Designing a minibinder against a YopX domain protein

The target is a YopX protein domain-containing protein from Caudoviricetes.

Target sequence: MNNVMPAGTYYVGDLCYVMHDAWTECCELFFENRDDHGCNEGVFKLNDGRVFANFNTAYGDGEYHSNIASSFCVDSGSIGCIKLEDINDDTYSIDNISKLGAIHTFENDFIVSEHNGIISFGDVNIYTNDNPYYEEEDEYYDDEDR

Starting binder: VKKIDRKFSAKERDRRFDKYVKMLMVQVKRLLEKLRKIDDDDDGDEEIRERLRKALEKLKKMLKRLVEEYPDTENGEEVREMIKILEQ

Predicted complex (target, then binder):
Amino acid sequence: MNNVMPAGTYYVGDLCYVMHDAWTECCELFFENRDDHGCNEGVFKLNDGRVFANFNTAYGDGEYHSNIASSFCVDSGSIGCIKLEDINDDTYSIDNISKLGAIHTFENDFIVSEHNGIISFGDVNIYTNDNPYYEEEDEYYDDEDR
Amino acid sequence: VKKIDRKFSAKERDRRFDKYVKMLMVQVKRLLEKLRKIDDDDDGDEEIRERLRKALEKLKKMLKRLVEEYPDTENGEEVREMIKILEQ
């Protein structure tokens, strides 16, 4: 499968905040026919033709940082991207969604990937493997920062 | 849920299915609220109402399958309560 997204201006972040109109379909695409990691990750196409990318975070819900922003809020355990023009959901204003994640313009088509908990959308890297504080969902029971 | 990843421990699988359940429950609550507002408004669009009921029926079936497959999930009681609500 081709993990390439077209150039454009995207919301990057947890898609649960911006895809209320299609969230069931997003969940089906993400969780059905799962690979060894418990879900499908990469690029998806909704029945209406909209394209989005989605990847699991390493620590589930929480807040993560990136090379372009200090706070990516996560309530669905995932981070993805979708073009701003493809957001049909007006639950949050553009100003508010830019605080939940980031708005980023990709000048060229870009590769989306995940490696060891780093989710990459072109030149944007989101460090879901770097949690300076412990997660509320204790997936690890070891010596965590207190 | 059509496939189960057999590489994960039982605890990891439970946590992943709790996440799927949580994500679906967000949508159930959204659709129920939309349906409630239409039912309270006499000008409610019958086509929209039918679409919402069909979407809720699909979500109910998905939740039932998840609860049957993973009966010990952290959210199991809440999901069973929601299924009862959706069956009325």

All structures and changes in binding described here are computer predictions, not laboratory measurements.

Design 1. Swapped into the starting binder, the change of M to L at position 62 is predicted to impair binding. The binder's M62, on helix 2, rests against target E28, and with leucine the complex has no reliable arrangement. A shorter, branched side chain may lack the reach of flexible methionine. The starting binder remains the current lead.

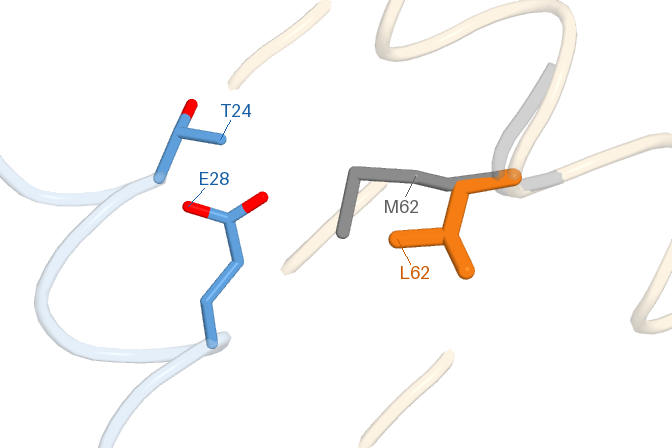
M to L at position 62, overlaid on the earlier pose, with the old side chain gray, the new one orange and target T24 and E28 blue. In every panel, a dashed line is a polar contact in that particular model; the text goes by what most predictions agree on, which may be fewer bonds.

Design 2. The variant with D to N at position 5 and K to Q at position 22 shows a predicted loss of affinity. The binder's loop residue D5 lies near the like-charged target D36, while K22 on helix 1 has no stable partner. Removing a repulsion should help, so these contacts do not explain why the variant cannot be placed with confidence. Neither change is kept.

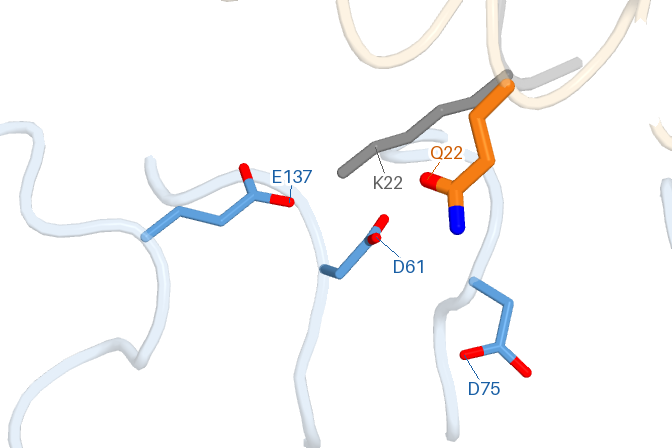
K to Q at position 22, overlaid on the earlier pose, with target D61, D75 and E137.

Design 3. If M to F at position 23 is engineered into this binder, the target is expected to find it a looser partner. The binder's M23, on helix 1, nestles among target W23, C27 and S76, and its backbone hydrogen bonds to W23. Phenylalanine leaves the binding mode uncertain, perhaps because a rigid ring fits poorly where a pliable chain sat. Methionine stays.

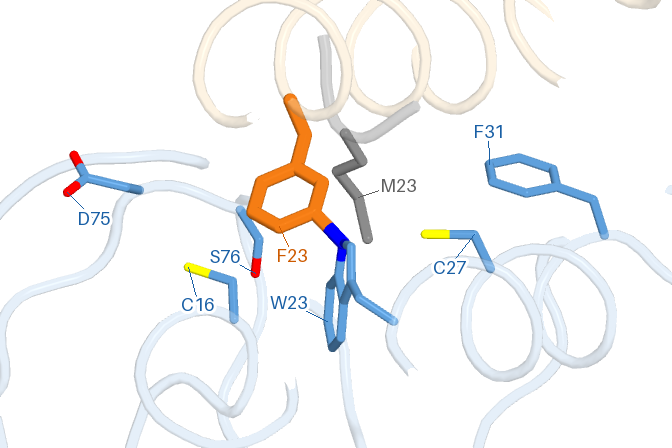
M to F at position 23, with target W23, C27, F31 and S76.

Design 4. Introduced into the current lead, I to Y at position 4 and R to N at position 30 weaken predicted binding. The binder's I4 has no lasting contact, but R30 on helix 1 lies against target H20 and hydrogen bonds to it and to the C16 backbone. Asparagine is probably too short to do likewise, although the changes are not separated and the variant's placement is unreliable. Both are dropped.

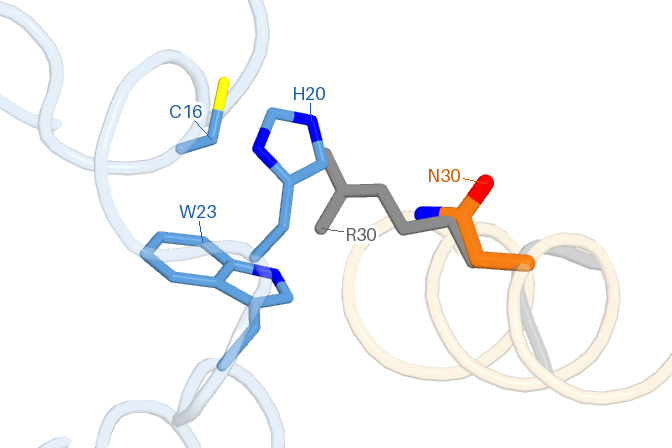
R to N at position 30, overlaid on the earlier pose, with target C16, H20 and W23.

Design 5. The variant with F to V at position 17 loses predicted affinity. The binder's F17, on helix 1, does not consistently touch the target, so no lost contact accounts for the poorly defined complex. The ring may instead support the binder's own fold, and it is retained.

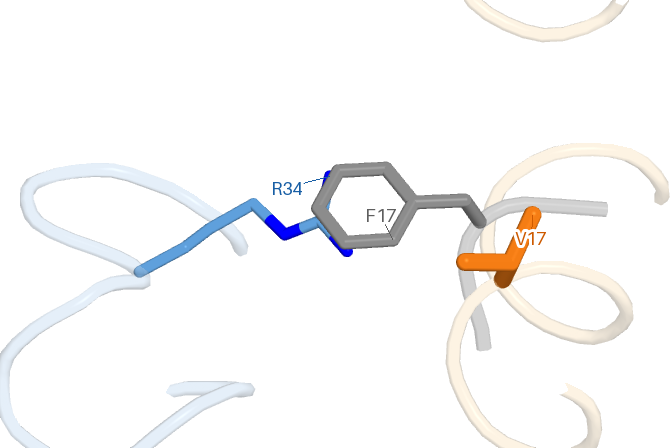
F to V at position 17, with target R34.

Design 6. With F to A at position 17 and Q to A at position 27, the binder is modelled as a looser partner. Its Q27, on helix 1, hydrogen bonds to the backbone of target H20 and leans on W23. Alanine cannot supply that bond, and no convincing complex emerges. Since changing F17 alone is already unfavorable, either change could be responsible. The lead stands.

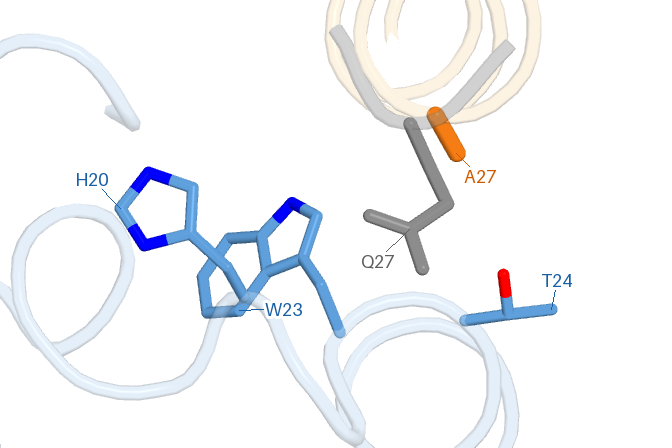
Q to A at position 27, overlaid on the earlier pose, with target H20, W23 and T24.

Design 7. Placed in the current lead, R to F at position 15 and R to I at position 16 impair computed binding. On helix 1, R15 only grazes target Y140, whereas R16 hydrogen bonds to the backbone of target H37. The variant has no dependable orientation. Losing that bond, or losing positive charge against an acidic target, could be the cause. Both arginines stay.

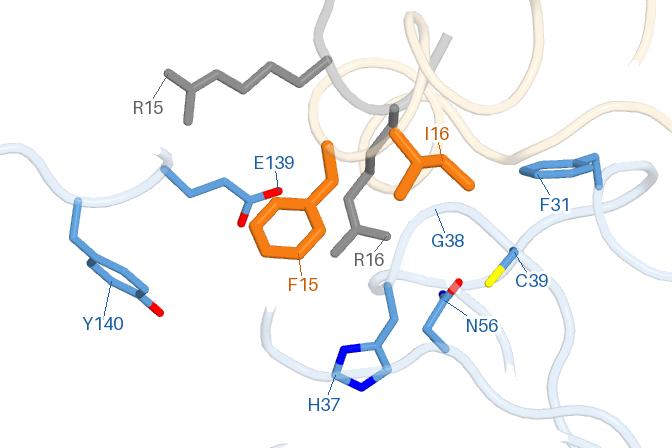
R to F at position 15 and R to I at position 16, overlaid on the earlier pose, with target H37, G38 and Y140.

Design 8. Combining F to H at position 8 with M to F at position 23 gives a predicted affinity loss. The binder's F8 sits in a loop against target D36, and M23 contacts the patch around target W23. The new contacts cannot be read with confidence. Phenylalanine at 23 is unfavorable by itself, so the effect of histidine is unknown. Neither is adopted.

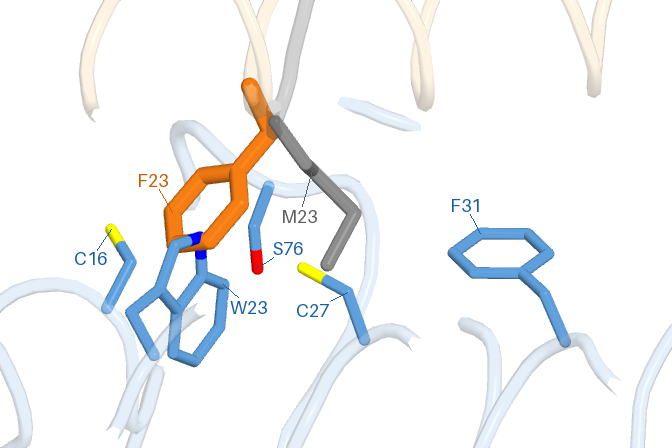
M to F at position 23, overlaid on the earlier pose, with target W23, C27 and S76.

Design 9. If F to M at position 8 and M to K at position 23 are built in, a looser partnership is predicted. The binder gives up the ring that meets target D36 and brings a charge to the largely nonpolar site at target W23 and C27. Burying lysine is costly and may explain the unsettled complex, though position 8 could contribute. The lead is unchanged.

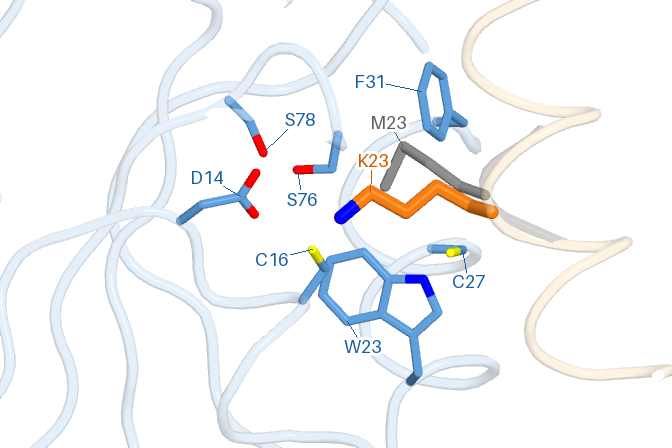
M to K at position 23, overlaid on the earlier pose, with target W23, C27 and S76.

Design 10. Swapped into the current lead, K to R at position 19 is predicted to boost binding greatly. The binder's K19, on helix 1, merely brushes target N56, S76 and G77. Arginine lies against N56, G60 and G77 and hydrogen bonds to the backbone of T57 and A58, suggesting that its flat, donor-rich guanidinium group suits this exposed main chain. The binder also shifts: Y20 meets target G38, L24 meets target F31 and Q27 hydrogen bonds to target T24, while K7 and F8 release target D36. This design becomes the current lead.

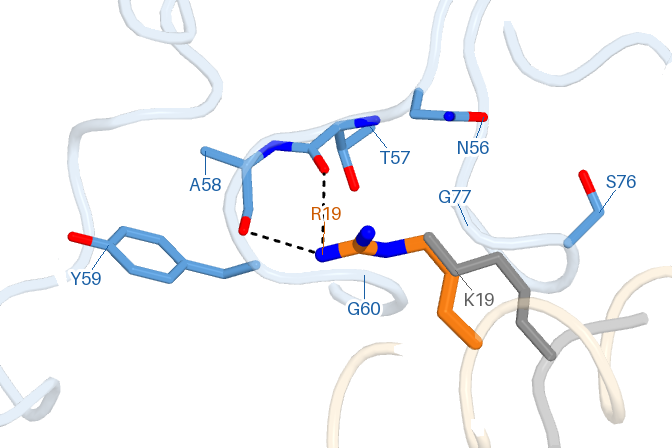
K to R at position 19, with target N56, T57, A58, G60 and G77.

Design 11. The variant with V to F at position 26 and R to I at position 30 suffers a large predicted affinity loss. In the lead, V26 touches target C16, and R30 hydrogen bonds to target H20 and the C16 backbone. Isoleucine cannot replace those bonds, and phenylalanine may crowd C16. Either could explain the lack of a credible complex, and both are discarded.

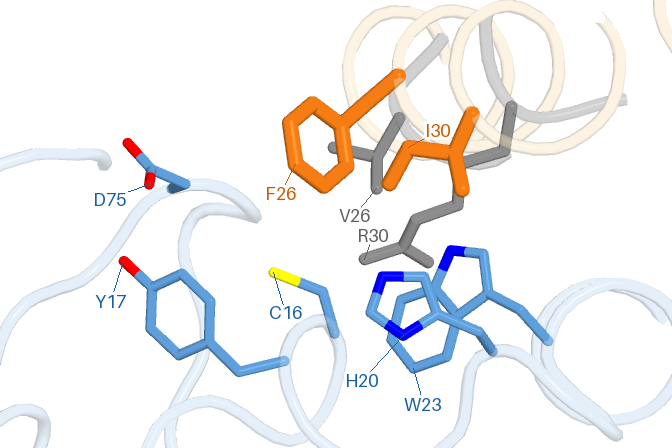
V to F at position 26 and R to I at position 30, with target C16, Y17 and H20.

Design 12. If E to A at position 12 is engineered in, the target is expected to find the binder a far looser partner. The binder's E12, early in helix 1, has no persistent target contact, yet with alanine the docking becomes uncertain. The contacts offer no explanation. Glutamate stays.

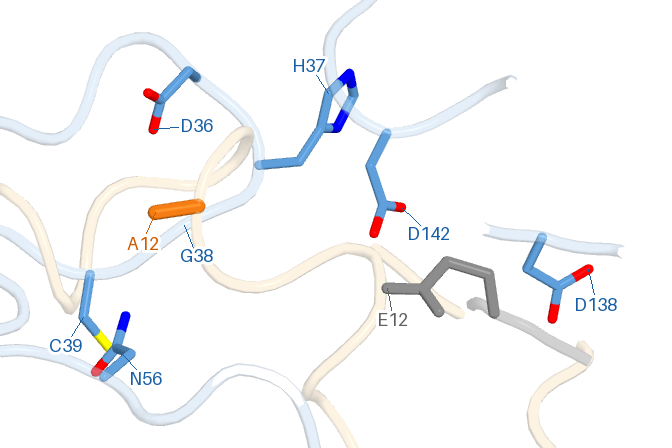
E to A at position 12, overlaid on the earlier pose, with target D36, H37, D138 and D142.

Design 13. Added to the current lead, E to Y at position 12 and Y to S at position 20 reduce predicted binding. The new Y12 only skims target Y134, and S20 loses the packing that tyrosine makes with target G38 and C39. Elsewhere, binder K22 gains contact with target S76, and M23 with target W23. Leaving position 20 without a partner may be costly, but so may removing E12. Neither change is kept.

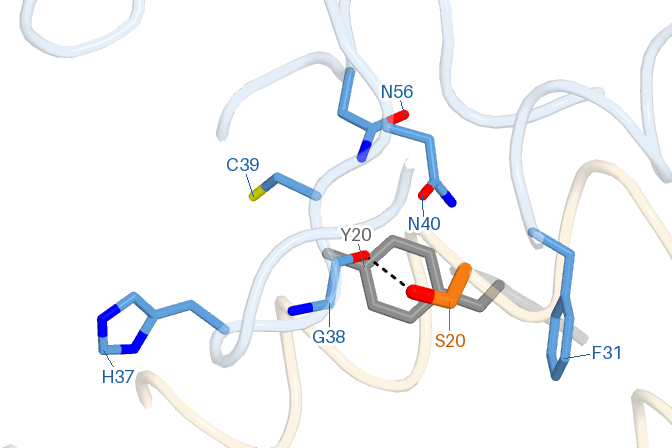
Y to S at position 20, with target F31, G38 and C39.

Design 14. The variant with I to F at position 4 and A to E at position 55 shows a predicted affinity gain. On helix 2, A55 touches target T24; glutamate keeps that contact and adds a hydrogen bond, as suits a carboxylate beside threonine. Meanwhile F4 loses the contact I4 makes with target H37, and binder Q27 stops packing against T24. The new bond is a plausible cause, though it is not tested alone. Both changes enter the current lead.

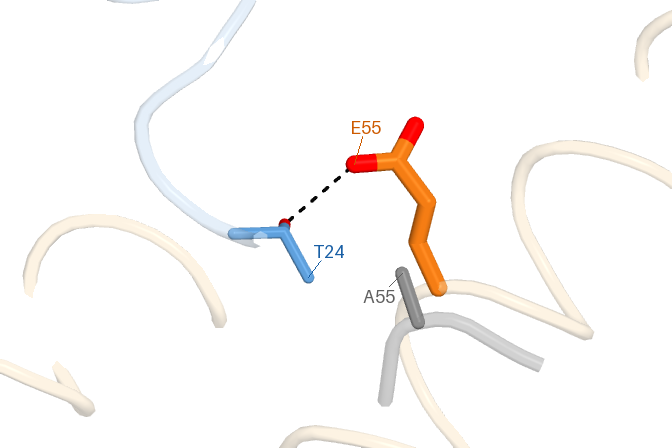
A to E at position 55, with target T24.

Design 15. With R to K at position 15 and V to I at position 26, the binder is predicted to be an essentially unchanged partner. Lysine loses only the faint contacts of R15 with target A58 and Y134, and isoleucine meets target C16, D75 and S76 just as valine does. Binder M23 gains packing with target W23, while R19 loses it with target N56. These conservative changes appear tolerated together but are not carried forward.

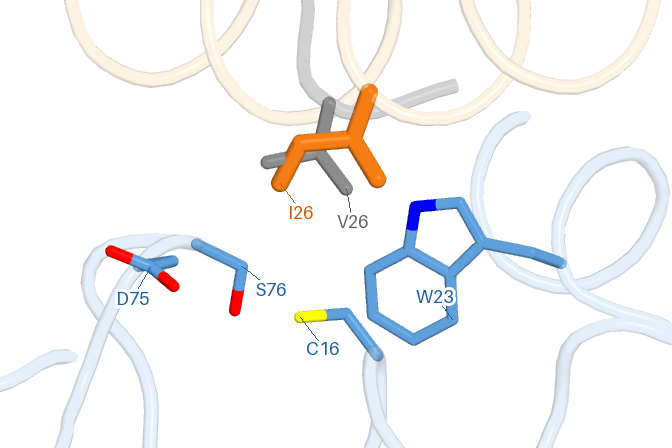
V to I at position 26, with target C16, D75 and S76.

Design 16. Swapped into the current lead, D to K at position 18 impairs modelled binding. Neither side chain at this helix 1 position engages the target steadily, but the binder moves and its V26 loses contact with target S76. The effect seems indirect, and it suggests that extra positive charge need not help against an acidic target. Aspartate stays.

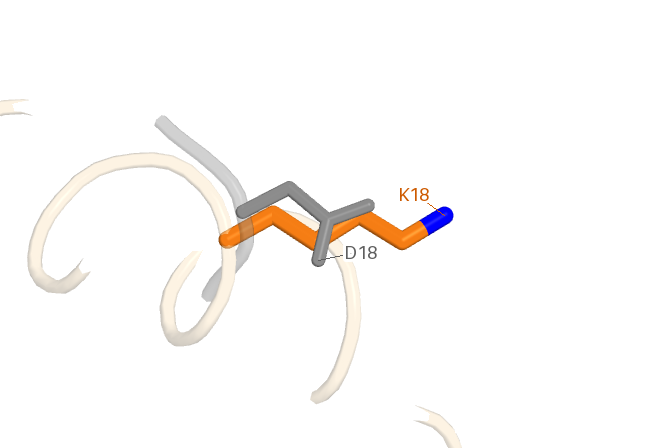
D to K at position 18, with no target residue close enough to draw.

Design 17. The variant with Y to D at position 20 and V to I at position 26 gains predicted affinity. The binder's Y20 lies against target G38 and C39 and hydrogen bonds to the C39 backbone; aspartate trades these contacts for a salt bridge with target R34. Isoleucine keeps the same partners as valine. The binder shifts, bringing its F4 against target D35 and D36 and its K7 against D36. The salt bridge, which serine could not offer in design 13, is the likelier explanation, but neither change is tested alone. Both are kept.

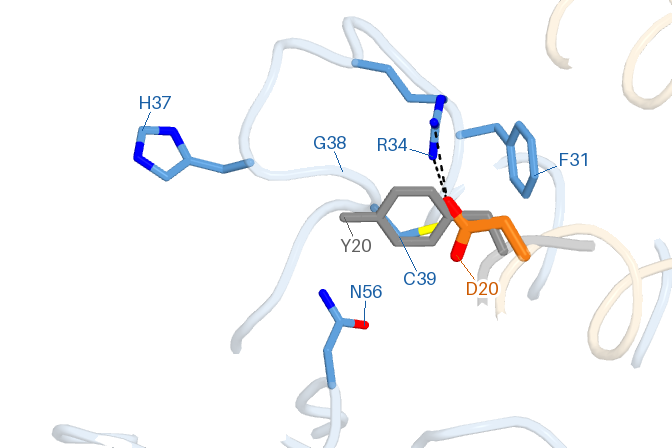
Y to D at position 20, with target R34, G38 and C39.

Design 17 is the best overall, with a confidently modelled interface and far better predicted binding than the start. It carries I to F at position 4, K to R at position 19, Y to D at position 20, V to I at position 26 and A to E at position 55.

Final binder: VKKFDRKFSAKERDRRFDRDVKMLMIQVKRLLEKLRKIDDDDDGDEEIRERLRKELEKLKKMLKRLVEEYPDTENGEEVREMIKILEQ

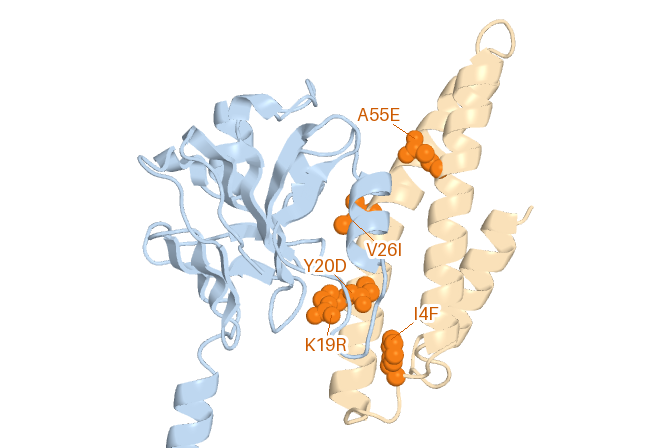
The final complex, with the target pale blue, the binder pale orange and side chains that differ from the start as orange spheres.

The predictions favor an interface carried mainly by the binder's helix 1. The clearest preferences are arginine at 19, against target N56, G60 and G77, and flexible, nonpolar methionine at 23, among target W23, C27, F30 and C39. Aliphatic residues flank this center, with leucine at 24 on target C27 and F31, and valine or isoleucine at 26 on target C16. Polar side chains surround it: R16, Q27 and R30 hydrogen bond to target H37, T24 and H20 respectively, while D20 pairs with target R34, and K22 with target D61 and D75.

On helix 2, the predictions favor methionine at 62 over leucine, alongside E55 bonding to target T24, and K58 and E69 pairing with target E28 and R34. They weigh against a ring at 23 and, on the weaker evidence of paired changes, against lysine there, serine at 20, or losing the hydrogen bonding side chains at 16, 27 and 30. They also favor keeping the binder's E12, F17 and D18, where the changes tried lower predicted binding even though these residues have no stable contact with the target.